Interviewer: The target is a bacterial YdhG-like domain-containing protein: MTRASEFRECFHALRDILRPYARDLIVTHDSATNYSLDTKHIMQNKKPLFFAAVQIKKNYVSFHLMPVYVNPDLLCALSDNLKSRMHGKSCFNLQSHDKVLAAELAELVQAAYADYQRSGYA

The starting design is a 69-residue minibinder: MSEIARELLEFARALYGPPIERAVRNLLRSGDRREELREFYRFLKRDFGDGLEEVFRRLRELIERVAAE

In silico complex, binder last:
Amino acid sequence: MTRASEFRECFHALRDILRPYARDLIVTHDSATNYSLDTKHIMQNKKPLFFAAVQIKKNYVSFHLMPVYVNPDLLCALSDNLKSRMHGKSCFNLQSHDKVLAAELAELVQAAYADYQRSGYA
Amino acid sequence: MSEIARELLEFARALYGPPIERAVRNLLRSGDRREELREFYRFLKRDFGDGLEEVFRRLRELIERVAAE
Repeated sequence: MTRASEFRECFHALRDILRPYARDLIVTHDSATNYSLDTKHIMQNKKPLFFAAVQIKKNYVSFHLMPVYVNPDLLCALSDNLKSRMHGKSCFNLQSHDKVLAAELAELVQAAYADYQRSGYA
Repeated sequence: MSEIARELLEFARALYGPPIERAVRNLLRSGDRREELREFYRFLKRDFGDGLEEVFRRLRELIERVAAE
């Protein structure tokens, strides 16, 4: 399997984690390389507050999750394997599809969305 | 909390509001504050894009001054 094919497979799996939330959020990008969701909460600069995105980059597929910047406690139960993929506090960089990591990310996204709801952002 | 850090938090709240201010406050407490703030800056710049260049120049200046403390 080529590097480009591995990145596409990874991207599709991670995008599928986010797609169910599109019903109640705003899809701002939906392409072969970028899937992004904003909330309906409007910030002072008149832009919607970001929720999450997955993007194909030069060297990896990046998964971004804004709620973990707002509430780092969401990260307290992450496995060592998923922690090793973190860049910064809210970004996970992956190079291939991994069912176990994708399942963990799905659980984190669910908790992150619930936290945004409790805070009034979603 | 330093005067520069307070200025950064006031800027974040005025421009973006409470959720971004809270995010910045949490990053100021992290052990790798310098790199975490730079990462967050790159993230914000990418999502808000062109047309906000002066705002992002000021934001970067504040982040670098805080990170140098």

Where do they meet?

Designer: Three binder helices cover a site that includes the target's loop from M43 to F50, its helical residues M66, Y69 and V70, and its loop from H87 to K89. All structures here, and all verdicts on binding, are computed rather than measured.

Interviewer: Each variant is compared with the best design so far. How does F43S, in helix 3, fare?

Designer: The modelled interaction gets weaker. Binder F43 rests against target F50, H64 and M66, whereas the serine variant cannot be placed reliably. Serine is probably too short to reach across this patch.

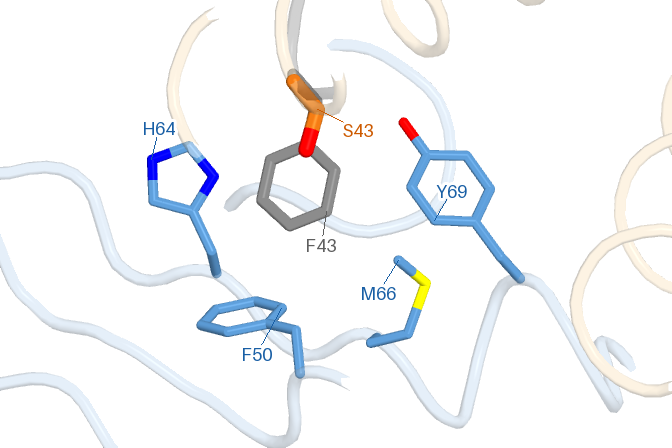
F43S is laid onto the earlier design's pose, with the old side chain gray, the new one orange, and target F50, H64, M66 and Y69 blue. Dashes in these pictures mark polar contacts in a single prediction; the discussion ignores those that don't recur across predictions.

Interviewer: What about L27M, in helix 2?

Designer: It is disfavored by the calculation. The leucine lies against target Y69 and K89. Flexible methionine may fit there less snugly, though its variant gives no trustworthy structure to check.

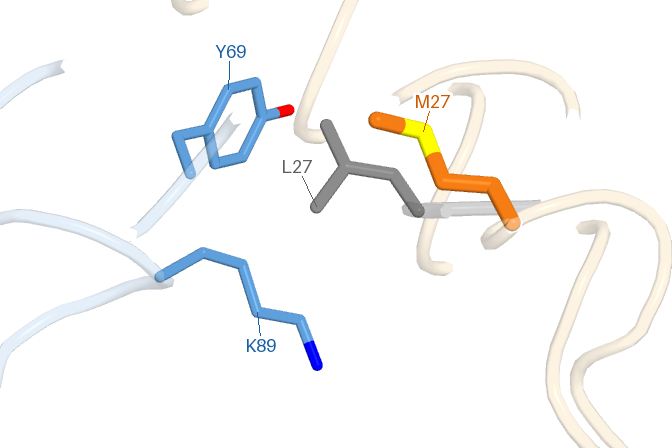
L27M is shown with target Y69 and K89.

Interviewer: And N26G, next door?

Designer: It is inferior by the score. The asparagine hydrogen-bonds to the backbone of target Y69 and V70 and touches P72. Glycine has no side chain to make those bonds, which may be why the binder's placement becomes uncertain.

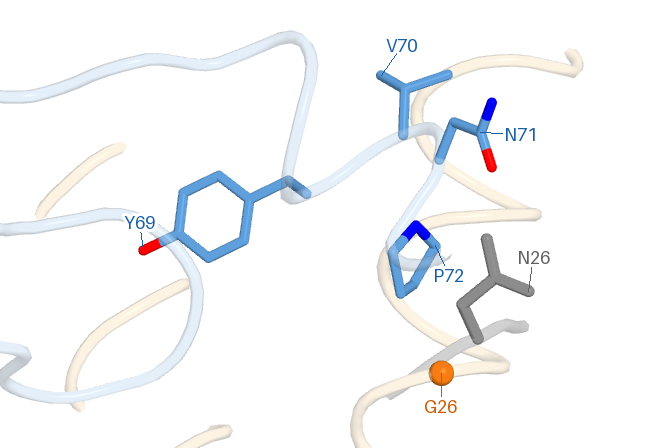
N26G appears beside target Y69, V70, N71 and P72.

Interviewer: What does F40E do in helix 3?

Designer: It weakens the modelled interaction, leaving no dependable pose. Binder F40 sits on target M66 and Y69, and burying a charged glutamate against that largely nonpolar surface is likely costly.

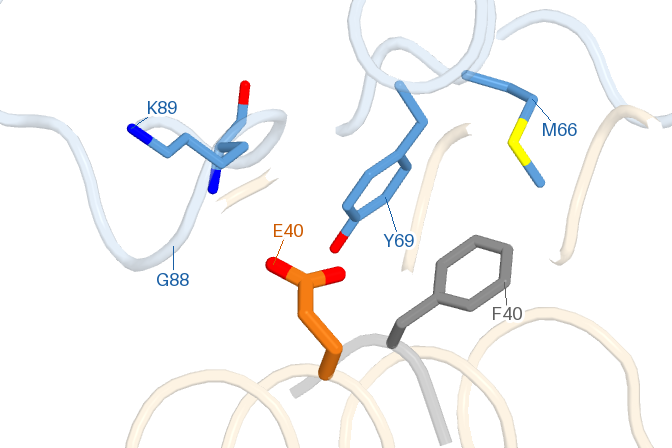
F40E is overlaid on the earlier design's pose, near target M66, Y69, G88 and K89.

Interviewer: How about N26R?

Designer: The calculation disfavors it and cannot settle on a placement. Arginine can donate hydrogen bonds, but is presumably too long to reproduce asparagine's bonds to the target backbone.

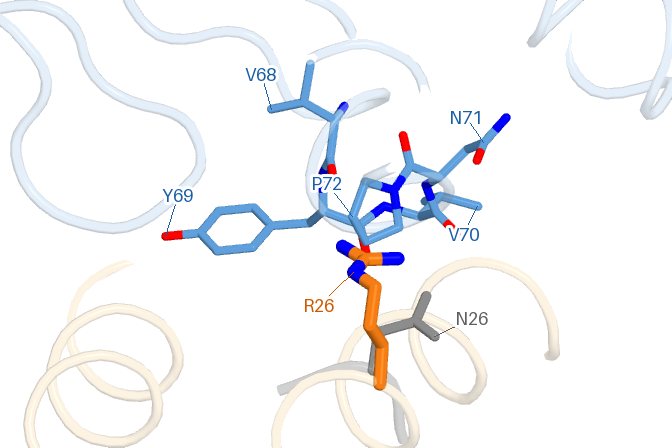
N26R is superimposed on the earlier design's pose, beside target V68 through P72.

Interviewer: What happens with Y16F, in helix 1?

Designer: The modelled interaction gets much stronger, making this the best design so far. Tyrosine contacts target M43 and N45, with a backbone hydrogen bond to Q44; phenylalanine keeps only the M43 contact. Elsewhere, binder L15 trades packing on target N45 for a backbone hydrogen bond to it, binder L52 meets target K47, and binder E39 stops packing against target H87. Shedding the hydroxyl may suit the nonpolar methionine, but the contacts don't fully explain so large a gain.

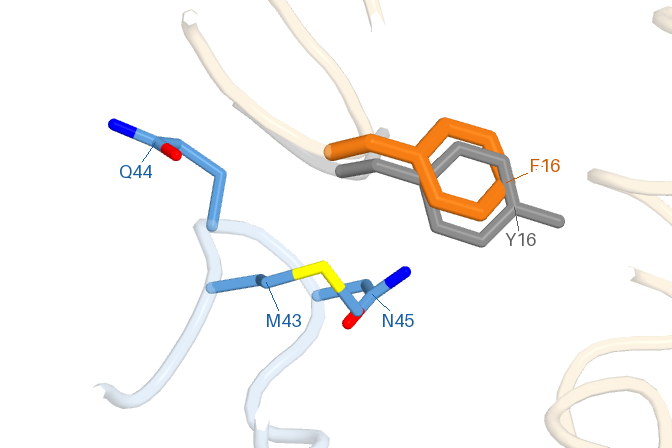
Y16F is shown with target M43, Q44 and N45.

Interviewer: With Y16F carried forward, what does N26V do?

Designer: It is far inferior by the score, and the complex is no longer predicted with confidence. Valine is close to asparagine in size, but its side chain cannot hydrogen-bond to target Y69 and V70, so filling the space seems insufficient.

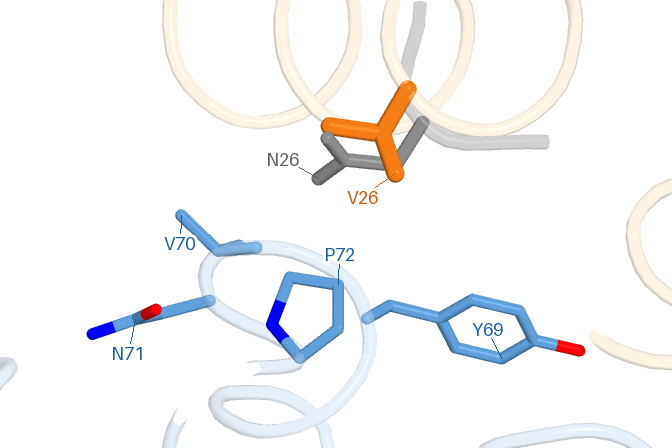
N26V appears with target Y69 through P72.

Interviewer: And N26H?

Designer: That is strongly disfavored by the calculation, again without a reliable pose. Histidine is polar, but its ring positions donors and acceptors differently. The target backbone apparently calls for the geometry of asparagine's amide.

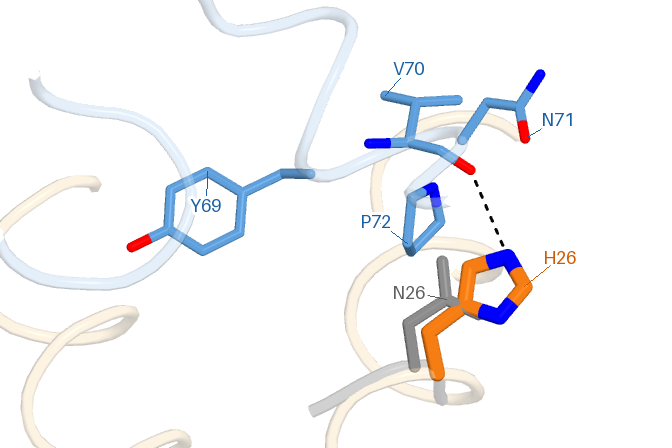
N26H is drawn beside target Y69 through P72.

Interviewer: What about P19M, in helix 2?

Designer: The modelled interaction becomes much weaker. Proline nestles against target L49 and Y121, while the methionine variant has no convincing placement. The compact, rigid ring may both fit that spot and shape the start of the helix.

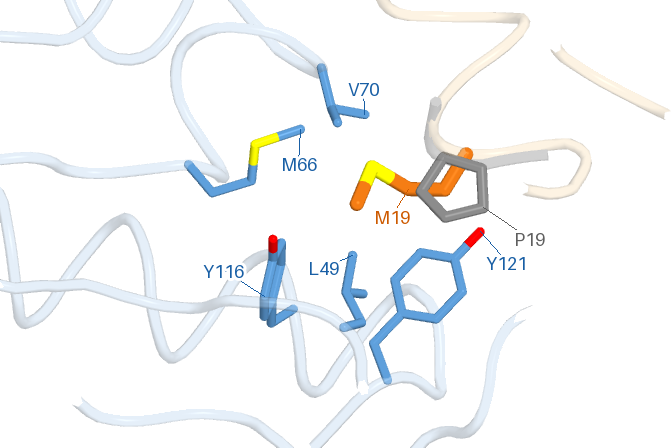
P19M is shown among target L49, M66, V70, Y116 and Y121.

Interviewer: How does A23I fare, one turn along?

Designer: By the score, it is far inferior. Alanine touches target Y69, and isoleucine reaches V70 as well. However, binder N26 loses its hydrogen bond to the target Y69 backbone, and binder F48 loses contact with target F50, among other shifts. The branched side chain probably props the surfaces apart.

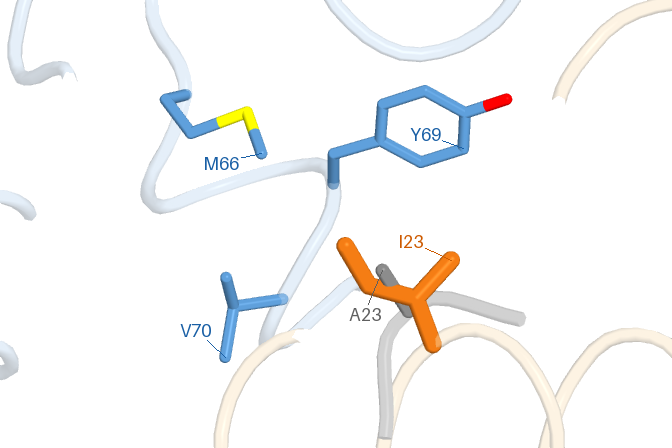
A23I appears with target M66, Y69 and V70.

Interviewer: And A14N, in helix 1?

Designer: The modelled interaction is essentially unchanged, so alanine stays. Either residue only grazes target Q44, leaving the side chain little apparent role in the interface.

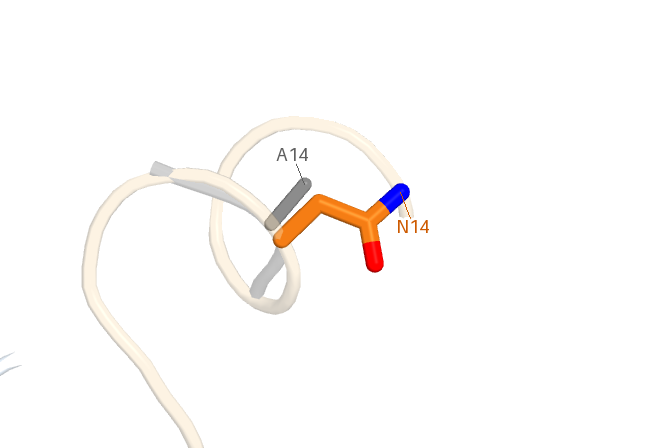
A14N is shown with no target residue near enough to draw.

Interviewer: What does D47K do in helix 3?

Designer: The calculation strongly favors it, and it joins Y16F in the best design so far. Aspartate hardly reaches target F50, whereas lysine lies against it and forms a salt bridge with target D38. Lysine plausibly suits both neighbors, offering a hydrocarbon stem to the ring and a positive tip to the acid. Among other shifts, binder F16 gains contact with target N45, and binder R46 no longer sits near the like charge of target K57.

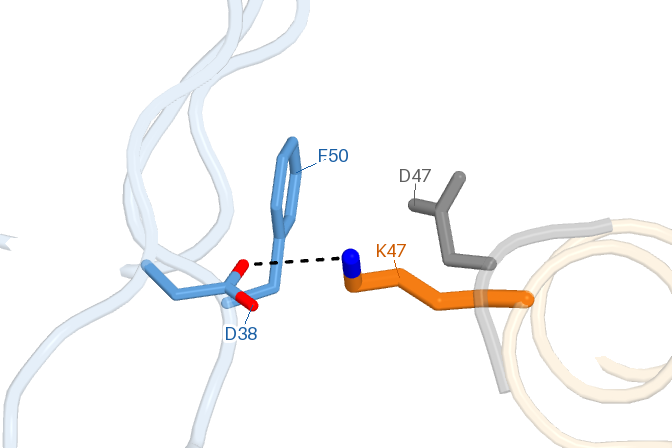
D47K is drawn with target D38 and F50.

Interviewer: What about G17A, in the loop after helix 1?

Designer: It makes the modelled interaction much weaker. Glycine's backbone hydrogen bond to target Q44 gives way to an alanine contact with target M43. Binder F16 and F43 lose their contacts with target N45 and M66, respectively, and binder R46 is again near target K57. The turn may need a backbone shape that glycine adopts more easily.

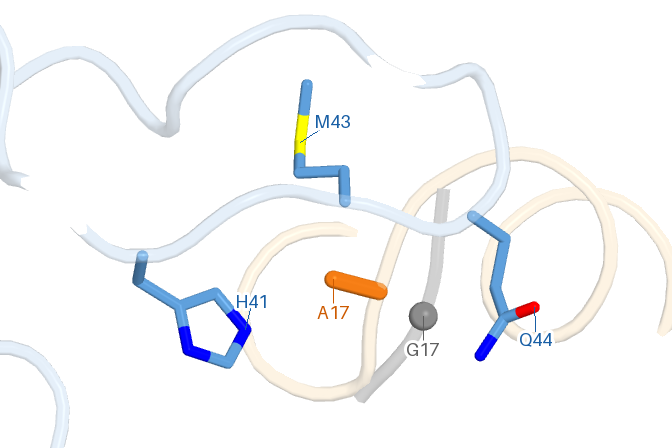
G17A appears beside target H41, M43 and Q44.

Interviewer: How does F48Y fare, in helix 3?

Designer: It is superior by the score and is carried forward with Y16F+D47K. The ring still rests on target M43 and K47, and tyrosine adds hydrogen bonds to the backbone of target P48 and F50. The hydroxyl seems to help because it finds partners without disturbing the packing.

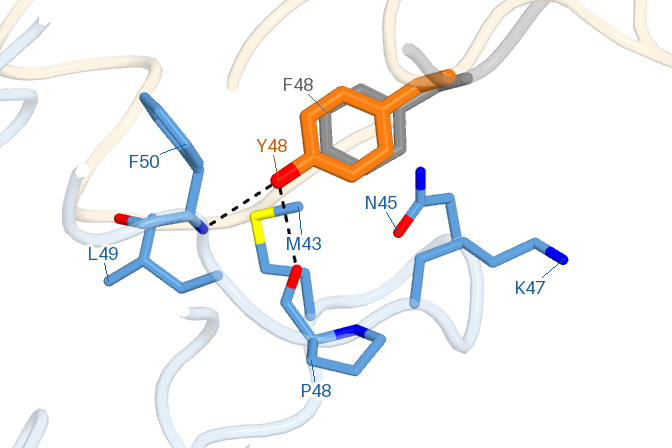
F48Y is shown with target M43, N45 and K47 through F50.

Interviewer: And F16H?

Designer: The calculation disfavors it. Histidine keeps the backbone bond with target Q44 and hydrogen-bonds to N45, but gives up phenylalanine's packing against M43 and N45. Taken with the tyrosine result, this suggests that the position prefers a nonpolar ring.

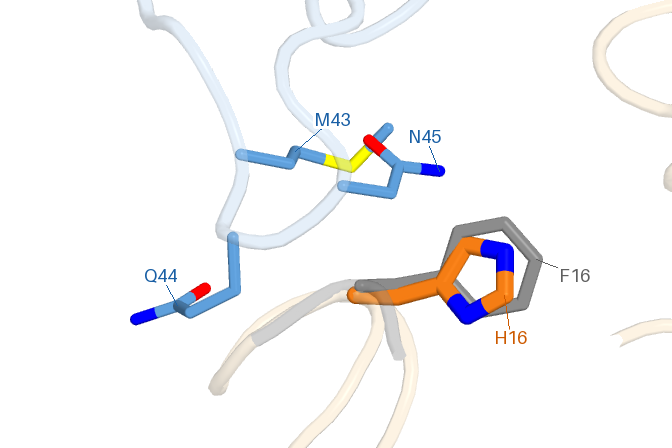
F16H is drawn beside target M43, Q44 and N45.

Interviewer: What happens with F43Q?

Designer: It is about level by the score, so phenylalanine stays. Glutamine leaves target F50, H64 and M66, instead touching and hydrogen-bonding to Y69. The backbones of binder Y48 and D50 also gain bonds to target K47, while binder F16 loses its bond with target Q44. Glutamine may compensate in a way the shorter serine cannot, although those two edits are made in different backgrounds.

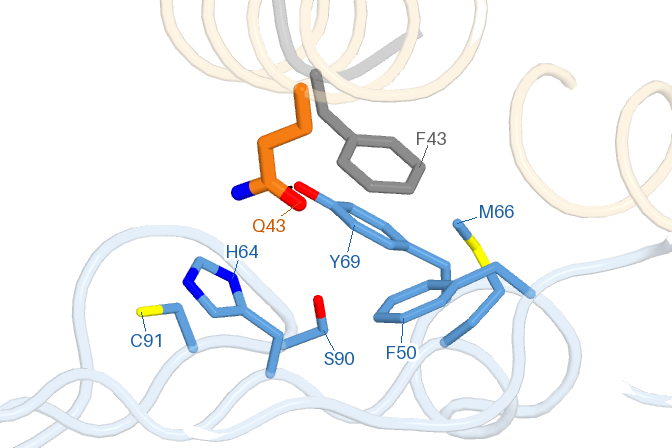
F43Q appears with target residues including F50, H64, M66 and Y69.

Interviewer: How about E36D, earlier in helix 3?

Designer: The calculation shows no real preference, and the edit is not kept. Glutamate contacts target G88 and K89 and hydrogen-bonds to the K89 backbone. The shorter aspartate retains only the K89 packing, and binder D32 loses its salt bridge to that lysine. These lost contacts evidently count for little, perhaps because water competes for them.

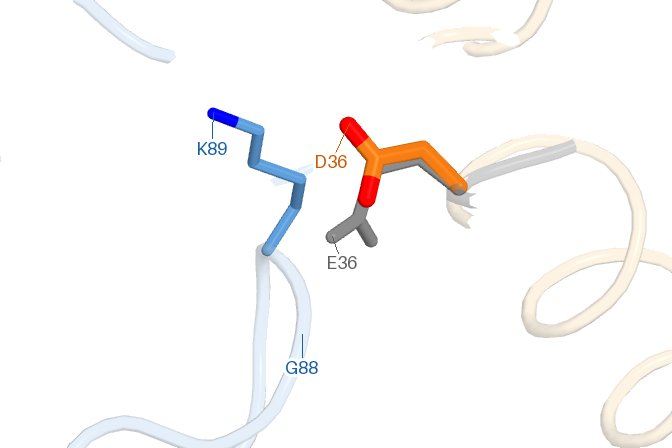
E36D is shown with target G88 and K89.

Interviewer: And R22K, in helix 2?

Designer: The modelled interaction holds about steady, and arginine remains. Both residues lean on target V70, which either long, positively charged side chain seems able to do.

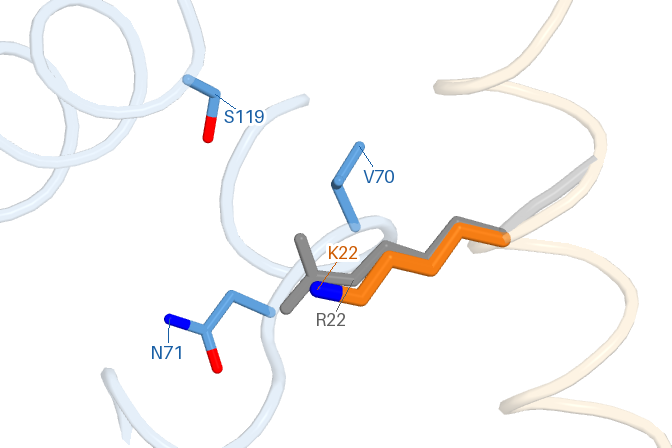
R22K is drawn near target V70, N71 and S119.

Interviewer: What does I20Q do in the same helix?

Designer: It is heavily disfavored by the calculation. Isoleucine presses against target M43, whereas glutamine only skims M43, L49 and M66. Despite some new contacts elsewhere, binder F16 comes away from target N45, and binder D32 loses its salt bridge with target K89. A polar amide is probably a poor match for this hydrophobic patch.

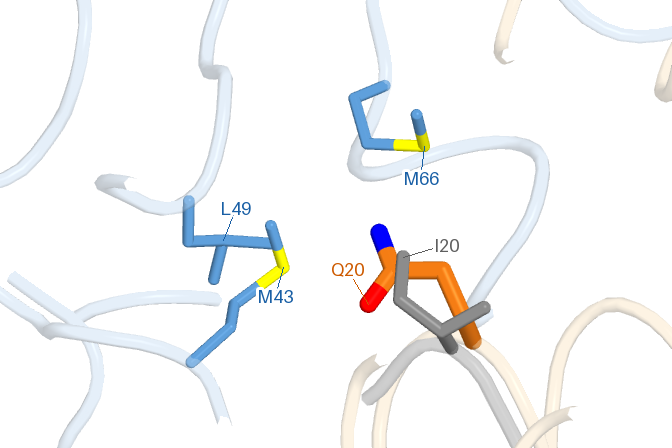
I20Q appears among target M43, L49 and M66.

Interviewer: Which design ranks highest overall?

Designer: Y16F+D47K+F48Y, which is far superior to the start by the score and has a confidently predicted interface: MSEIARELLEFARALFGPPIERAVRNLLRSGDRREELREFYRFLKRKYGDGLEEVFRRLRELIERVAAE

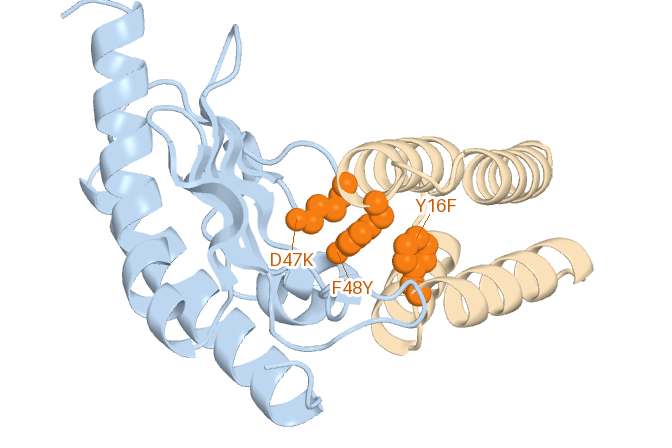
The whole final complex shows the target in pale blue and the binder in pale orange, with the side chains of Y16F+D47K+F48Y as orange spheres.

Interviewer: So what does this target want from a binder?

Designer: The predictions favor nonpolar side chains around target M43, supplied by binder F16 and I20, together with binder Y48, whose hydroxyl also reaches the target backbone. They favor lysine at binder position 47, next to target D38 and F50. Along helix 2, they prefer proline at 19, a small alanine at 23, leucine at 27, and asparagine at 26 for the backbone of target Y69 and V70. Binder F40 covers target M66 and Y69, and glycine is preferred in the binder's turn at 17.

The calculations argue against polar replacements at binder positions 16 and 20, added bulk at 17, 19 and 23, a negative charge at 40, serine at 43, and every replacement tried for N26. They tolerate A14N, R22K, E36D and F43Q individually, with no clear gain in predicted binding.